# Fitting a nanobody to a small helical protein

A methionine sits at the heart of this binding site, on a greasy helical surface with charged residues around its rim. The target is D-alanine--poly(phosphoribitol) ligase subunit 2 from Gammaproteobacteria, and the binder is a nanobody. Nobody has measured binding here; every structure and outcome is computed.

Target sequence: MNDIKSRLRDFVLGELVYCEDPDAFGDDDDLLEAGLDSLGIMRLIMFAEREFDVTLPDTDIEPDTVRTLERLSRWIEAHRR

Starting nanobody: EVQLLESGGGLVQPGGSLRLSCAASGFTFSYAFASWVRQAPGKGPEWVSGIRHGDTNLYYADSVKGRFTISRDNSKNTLYLQMNSLRAEDTAVYYCARLVLIPSEDKIIKIYRGQGTLVTVSS

That methionine is the target's Met42. Numbering runs sequentially along each chain, with no antibody scheme. Every swap is in the binder, and each design builds on the best design so far.

1. Is I109K tolerated, given that Ile109 in the binder's CDR3 loop nestles against target Ile41, Ile61 and Pro63 and shares a backbone hydrogen bond with Ile61? No, predicted affinity falls. No reliable binding arrangement emerges, probably because a charge is costly to bury among greasy side chains.

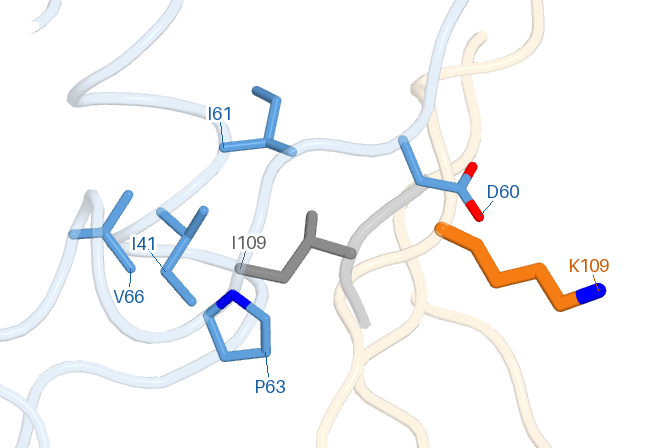
I109K beside target Ile41, Ile61 and Pro63, with the old side chain gray, the new one orange and target residues blue. Each close-up shows one of several predicted models, with close polar atoms joined by dashes; a bond that most other predictions lack is treated as absent in the text.

2. Are F33L, S35W and Y59W a good idea, when Phe33 rests on target Ser38 and Leu39, Ser35 grazes target Met42, and Tyr59 leans on target Leu39? A bad idea: predicted binding drops. The nanobody's placement becomes uncertain; the tryptophans may crowd the helix, but no single swap can be blamed.

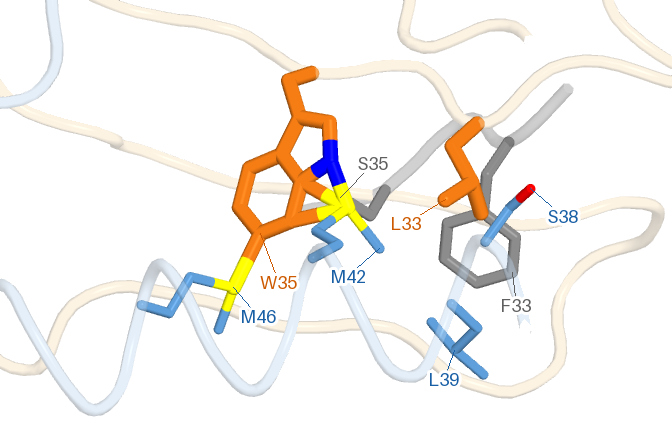
F33L and S35W near target Ser38, Leu39, Met42 and Met46.

3. True or false: I109N, replacing the isoleucine against target Ile41, Ile61 and Pro63, costs binding? True, the model predicts a loss and cannot settle on a complex. Neutral asparagine suffers as lysine does, suggesting that this spot needs hydrophobic packing.

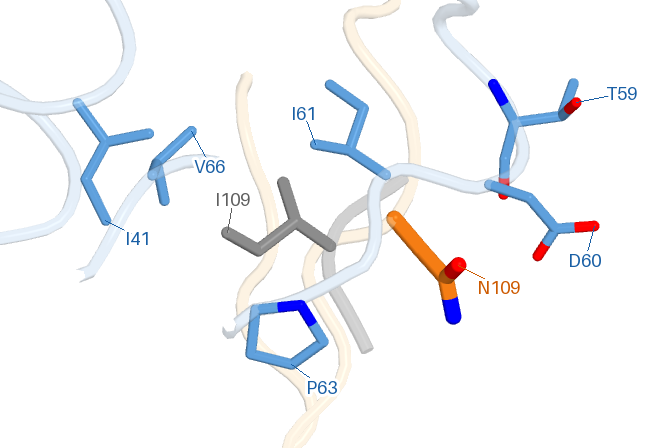
I109N beside target Ile41, Ile61 and Pro63.

4. Would Y59M, removing the CDR2 ring that lies on target Leu39, strengthen the grip? No, the predicted grip weakens. The new contacts are uncertain, but flexible methionine may cover the leucine less well than a broad, rigid ring.

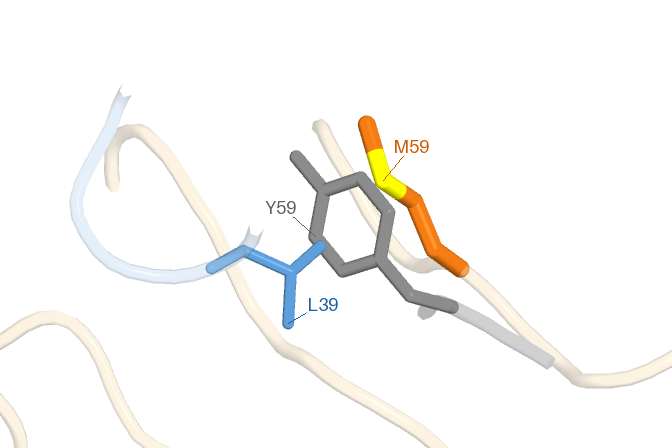
Y59M next to target Leu39.

5. Is I108K tolerated where Ile108 lies against target Asp60? Yes, with predicted affinity about unchanged. Lysine keeps that contact and adds a salt bridge to target Glu62, perhaps worth little because water competes for both charges. The starting nanobody remains the best design so far.

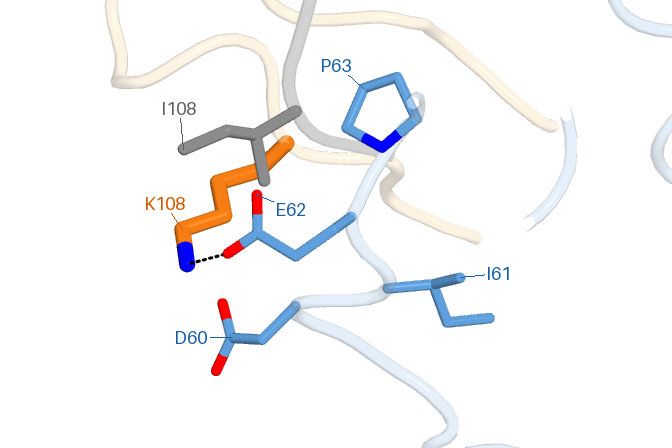
I108K beside target Asp60 and Glu62.

6. Good idea or bad: F33T and I111F, where Phe33 meets target Ser38 and Leu39, and Ile111 meets target Ile45? Good: predicted affinity rises, and both swaps are kept. Thr33 retains its neighbors and hydrogen-bonds to target Ser38, while Phe111 spreads across target Met42, Ile45, Met46 and Ile61. Binder Arg52 also gains contact with target Leu39. The polar pairing, the fuller packing or both could be responsible.

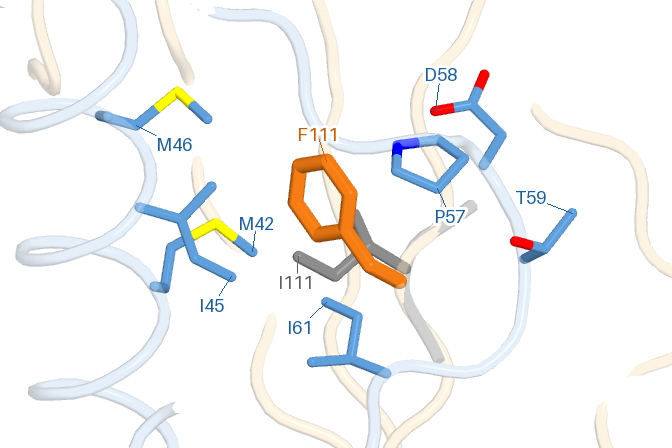
I111F among target Met42, Ile45, Met46 and Ile61.

7. Thr33 bonds to target Ser38, Tyr59 covers target Leu39, and Arg98 brushes target Met42, so do T33Y, Y59L and R98F cost binding? They do, and the predicted loss is large. No dependable complex forms in the model. Tyrosine may be too long for threonine's hydrogen bond, though the other swaps could matter as much.

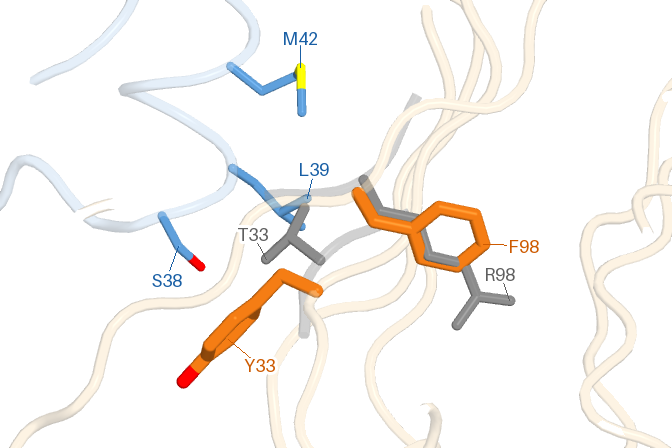
T33Y and R98F near target Ser38, Leu39 and Met42.

8. Would K107T strengthen the grip where Lys107 only skims target Pro63? Yes, modelled binding strengthens, and the swap is carried forward. Thr107 settles onto the proline, and binder Leu101 gains contact with target Asp37. A short, uncharged side chain plausibly lets CDR3 sit more snugly.

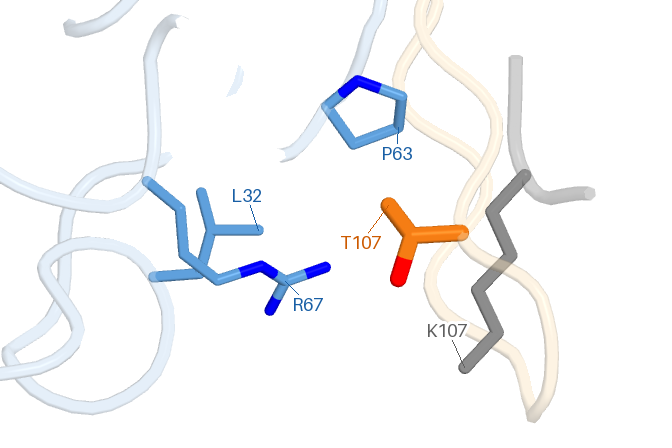
K107T near target Leu32, Pro63 and Arg67.

9. Are T28I, Y31D and A32Q tolerated at CDR1 positions with no lasting hold on the target? No, computed affinity declines. The new residues find no steady partners either, and binder Arg52 loses its packing against target Asp37, which suggests an indirect effect on loop shape.

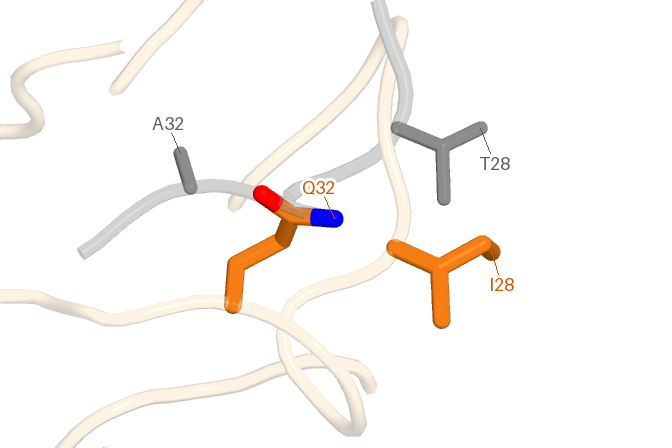
A32Q and T28I, with no target residue close enough to draw.

10. How about Y31D alone, given that Tyr31 has no steady target partner? A bad idea; predicted binding drops. Asp31 makes no steady contact, yet binder Thr107 slips off target Pro63, and binder Arg113 loses a hydrogen bond to the backbone of target Leu56. The contacts do not explain these distant changes.

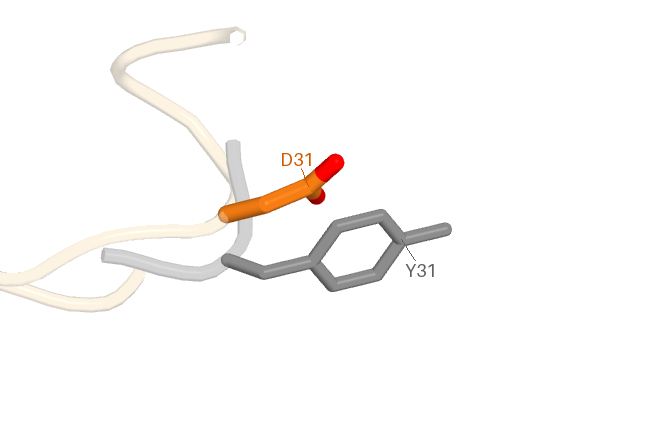
Y31D, with no target residue in drawing range.

11. True or false: Y31D, A32Q and P103L, all at positions without stable target contact, cost binding? False; predicted binding is roughly retained, though the swaps are not adopted. Leu103 just reaches target Leu32, while binder Arg113 again loses its bond to target Leu56. Why this trio escapes the penalty of Y31D alone is unclear.

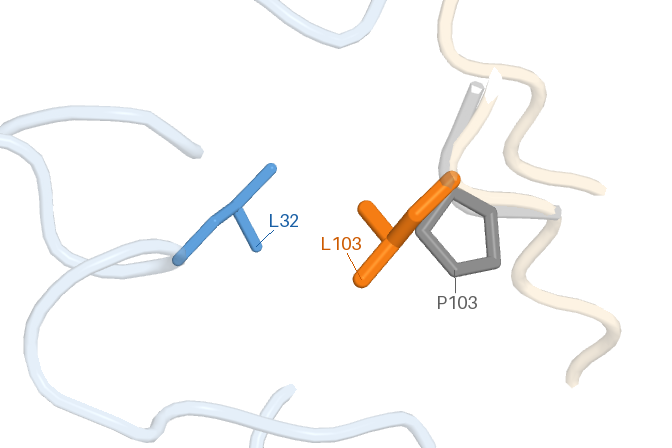
P103L near target Leu32.

12. Would G50E tighten the grip where Gly50 in CDR2 lightly touches target Leu39? No, the predicted grip weakens sharply, leaving no trustworthy placement. Glycine probably leaves room for the leucine, which glutamate would fill with bulk and charge.

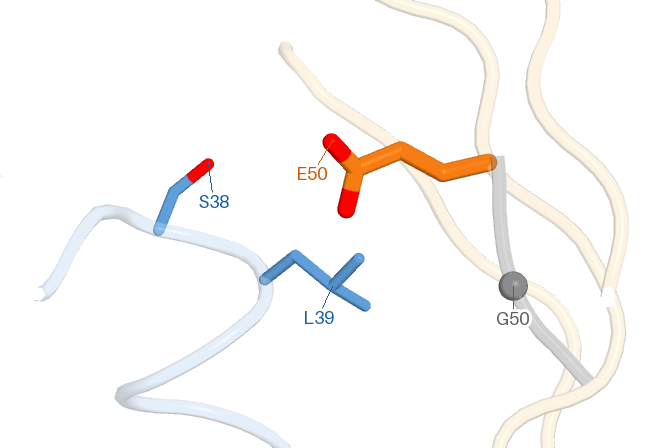
G50E beside target Ser38 and Leu39.

13. Is S30E tolerated, with Ser30 making no consistent target contact? Yes, expected affinity is essentially unchanged. Glu30 also stays clear of the interface, presumably facing water, and the swap is left behind.

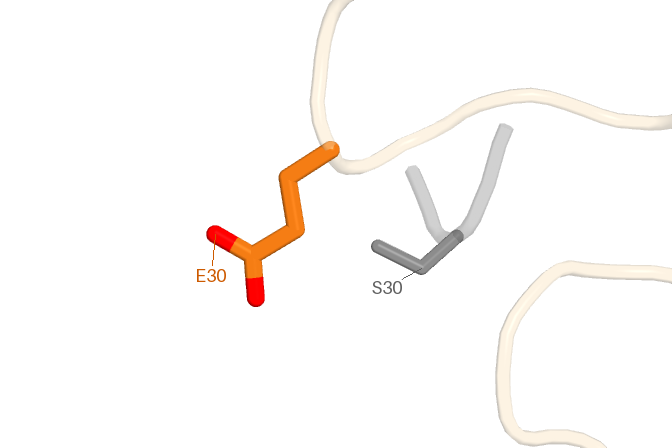
S30E, with the old binder laid onto the new pose and no target residue near enough to draw.

14. Good idea or bad: S35Q, Y59F and T107I, whose old residues rest on target Met42, Leu39 and Pro63 respectively? Bad; predicted binding drops steeply. Gln35 presses on target Leu39 and Met42, Phe59 keeps its leucine contact, and Ile107 only grazes target Leu32, Pro63 and Arg67. Some packing against target Asp37, Ser38 and Arg50 disappears, and binder Lys43 nears the like-charged target Arg50. The larger side chains may lever the nanobody out of position.

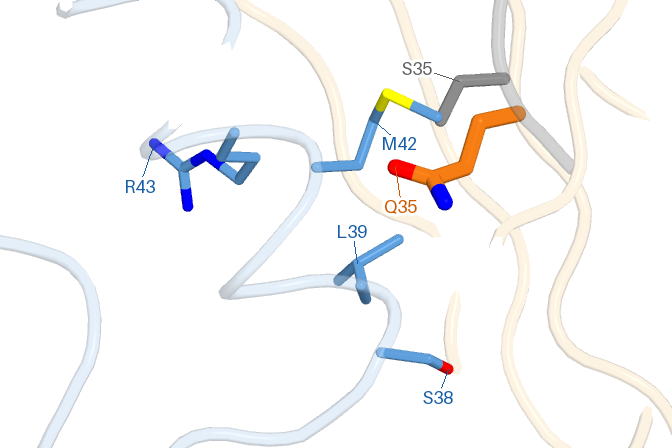
S35Q near target Ser38, Leu39, Met42 and Arg43.

15. Tyr59 covers target Leu39, Lys110 pairs with target Asp60, and Phe111 lies on target Met42, Met46 and Ile61. Is it true that Y59W, K110Y and F111N cost binding? True, the predicted loss is severe. The model cannot place the binder reliably, plausibly because a salt bridge and a hydrophobic anchor vanish together.

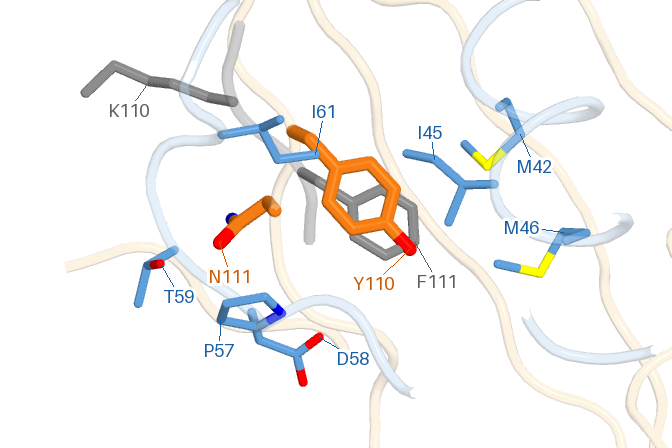
K110Y and F111N, laid onto the earlier design's pose, near target Met42, Met46 and Ile61.

16. Would Y31D, A34D and R52K strengthen the grip, when Tyr31 and Ala34 lack steady contacts and Arg52 touches target Leu39 and forms a salt bridge with target Asp37? Yes, predicted binding improves, and all three are kept. Lys52 preserves the bridge, and binder Thr33 gains a hydrogen bond to the backbone of target Leu39, although binder Lys43 approaches target Arg50. Neither new aspartate holds the target, so the gain may come from reseating the loops.

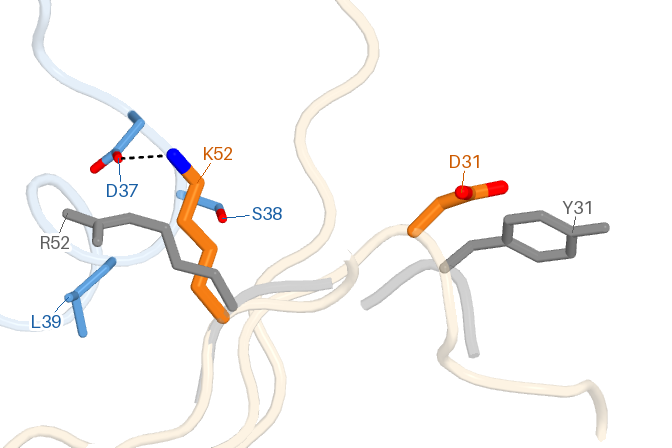
R52K and Y31D with target Asp37, Ser38 and Leu39.

17. Are L99G and F111S tolerated, with Leu99 covering target Ser38, Ile41 and Met42, and Phe111 covering target Met42, Met46 and Ile61? No, computed affinity plunges. Both small replacements scarcely reach target Met42, and the backbone hydrogen bond from position 111 to target Thr59 is gone. Binder Ile109 shifts its packing from target Ile61 to Ile41. The pair likely hollows out the hydrophobic core of the interface.

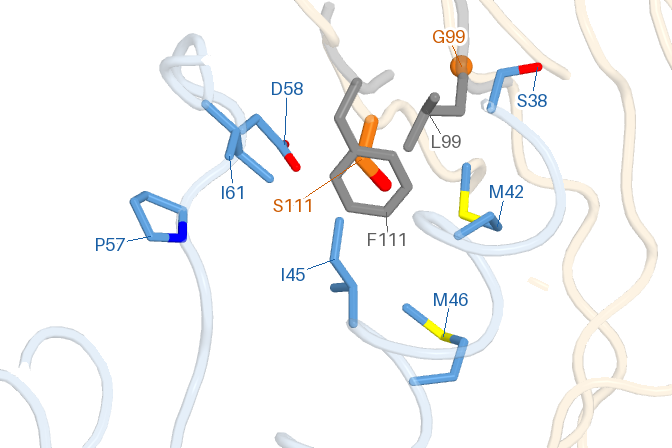
F111S and L99G near target Ser38, Met42, Met46 and Ile61.

18. Are A32Q, E105P and I108K a good idea, when Ala32 brushes target Ser38 and Glu105 and Ile108 have no steady partner here? Yes, predicted affinity rises, and the swaps stay. The Gln32 backbone hydrogen-bonds to target Ser38, Lys108 skims target Pro63, and Pro105 stays clear. Binder Ile109 regains target Ile41 and binder Lys43 leaves target Arg50, though binder Trp47 loses target Leu39. The new bond or a proline-stiffened CDR3 may help, but their effects cannot be separated.

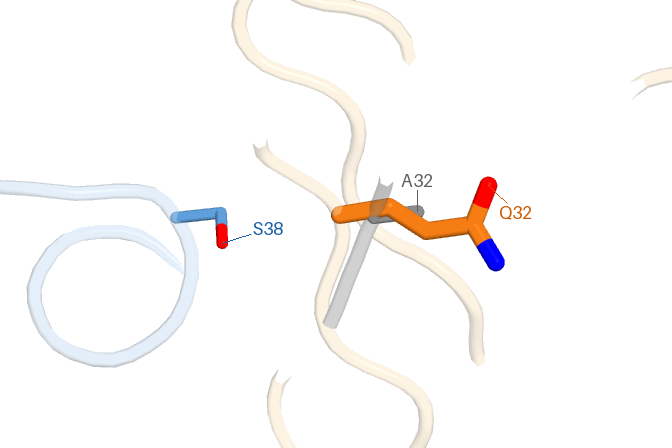
A32Q beside target Ser38.

Design 18 is the best overall, with a confidently modelled interface and far better predicted binding than the start. It carries Y31D, A32Q, F33T, A34D, R52K, E105P, K107T, I108K and I111F.

Final sequence: EVQLLESGGGLVQPGGSLRLSCAASGFTFSDQTDSWVRQAPGKGPEWVSGIKHGDTNLYYADSVKGRFTISRDNSKNTLYLQMNSLRAEDTAVYYCARLVLIPSPDTKIKFYRGQGTLVTVSS

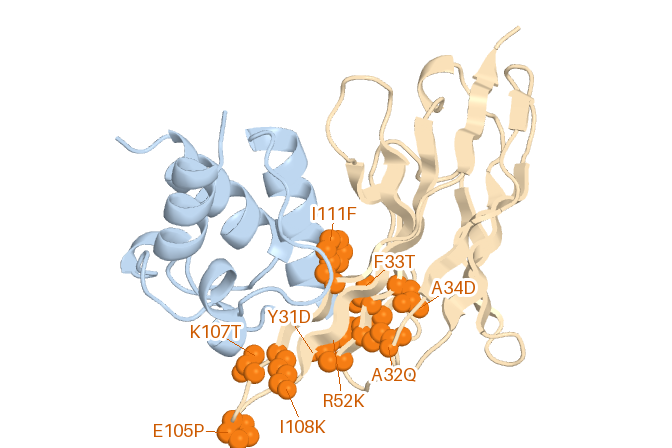
The final complex, with the target pale blue, the binder pale orange and side chains that differ from the start as orange spheres.

What does this target want? The predictions favor substantial hydrophobic side chains at the center: binder Leu99, Ile109 and Phe111 over target Ile41, Met42, Ile45, Met46 and Ile61. The binder's framework residues Val37, Pro45 and Trp47 help cover target Met46, while Tyr59 suits target Leu39 and compact Thr107 suits target Pro63.

At the rim, they favor matched polar groups. Binder Asp31, Thr33 and the Gln32 backbone hydrogen-bond to target Ser38, although Asp31 is unfavorable when introduced alone. Binder Lys52 pairs with target Asp37, Lys110 with target Asp60, and Arg113 with target Glu49 and Asp58.

On the binder, the predictions argue against polar side chains at 109, glutamate in place of Gly50, methionine in place of Tyr59, and shrinking 99 and 111 together. Extra bulk at 35 also looks risky, though it appears only alongside other swaps.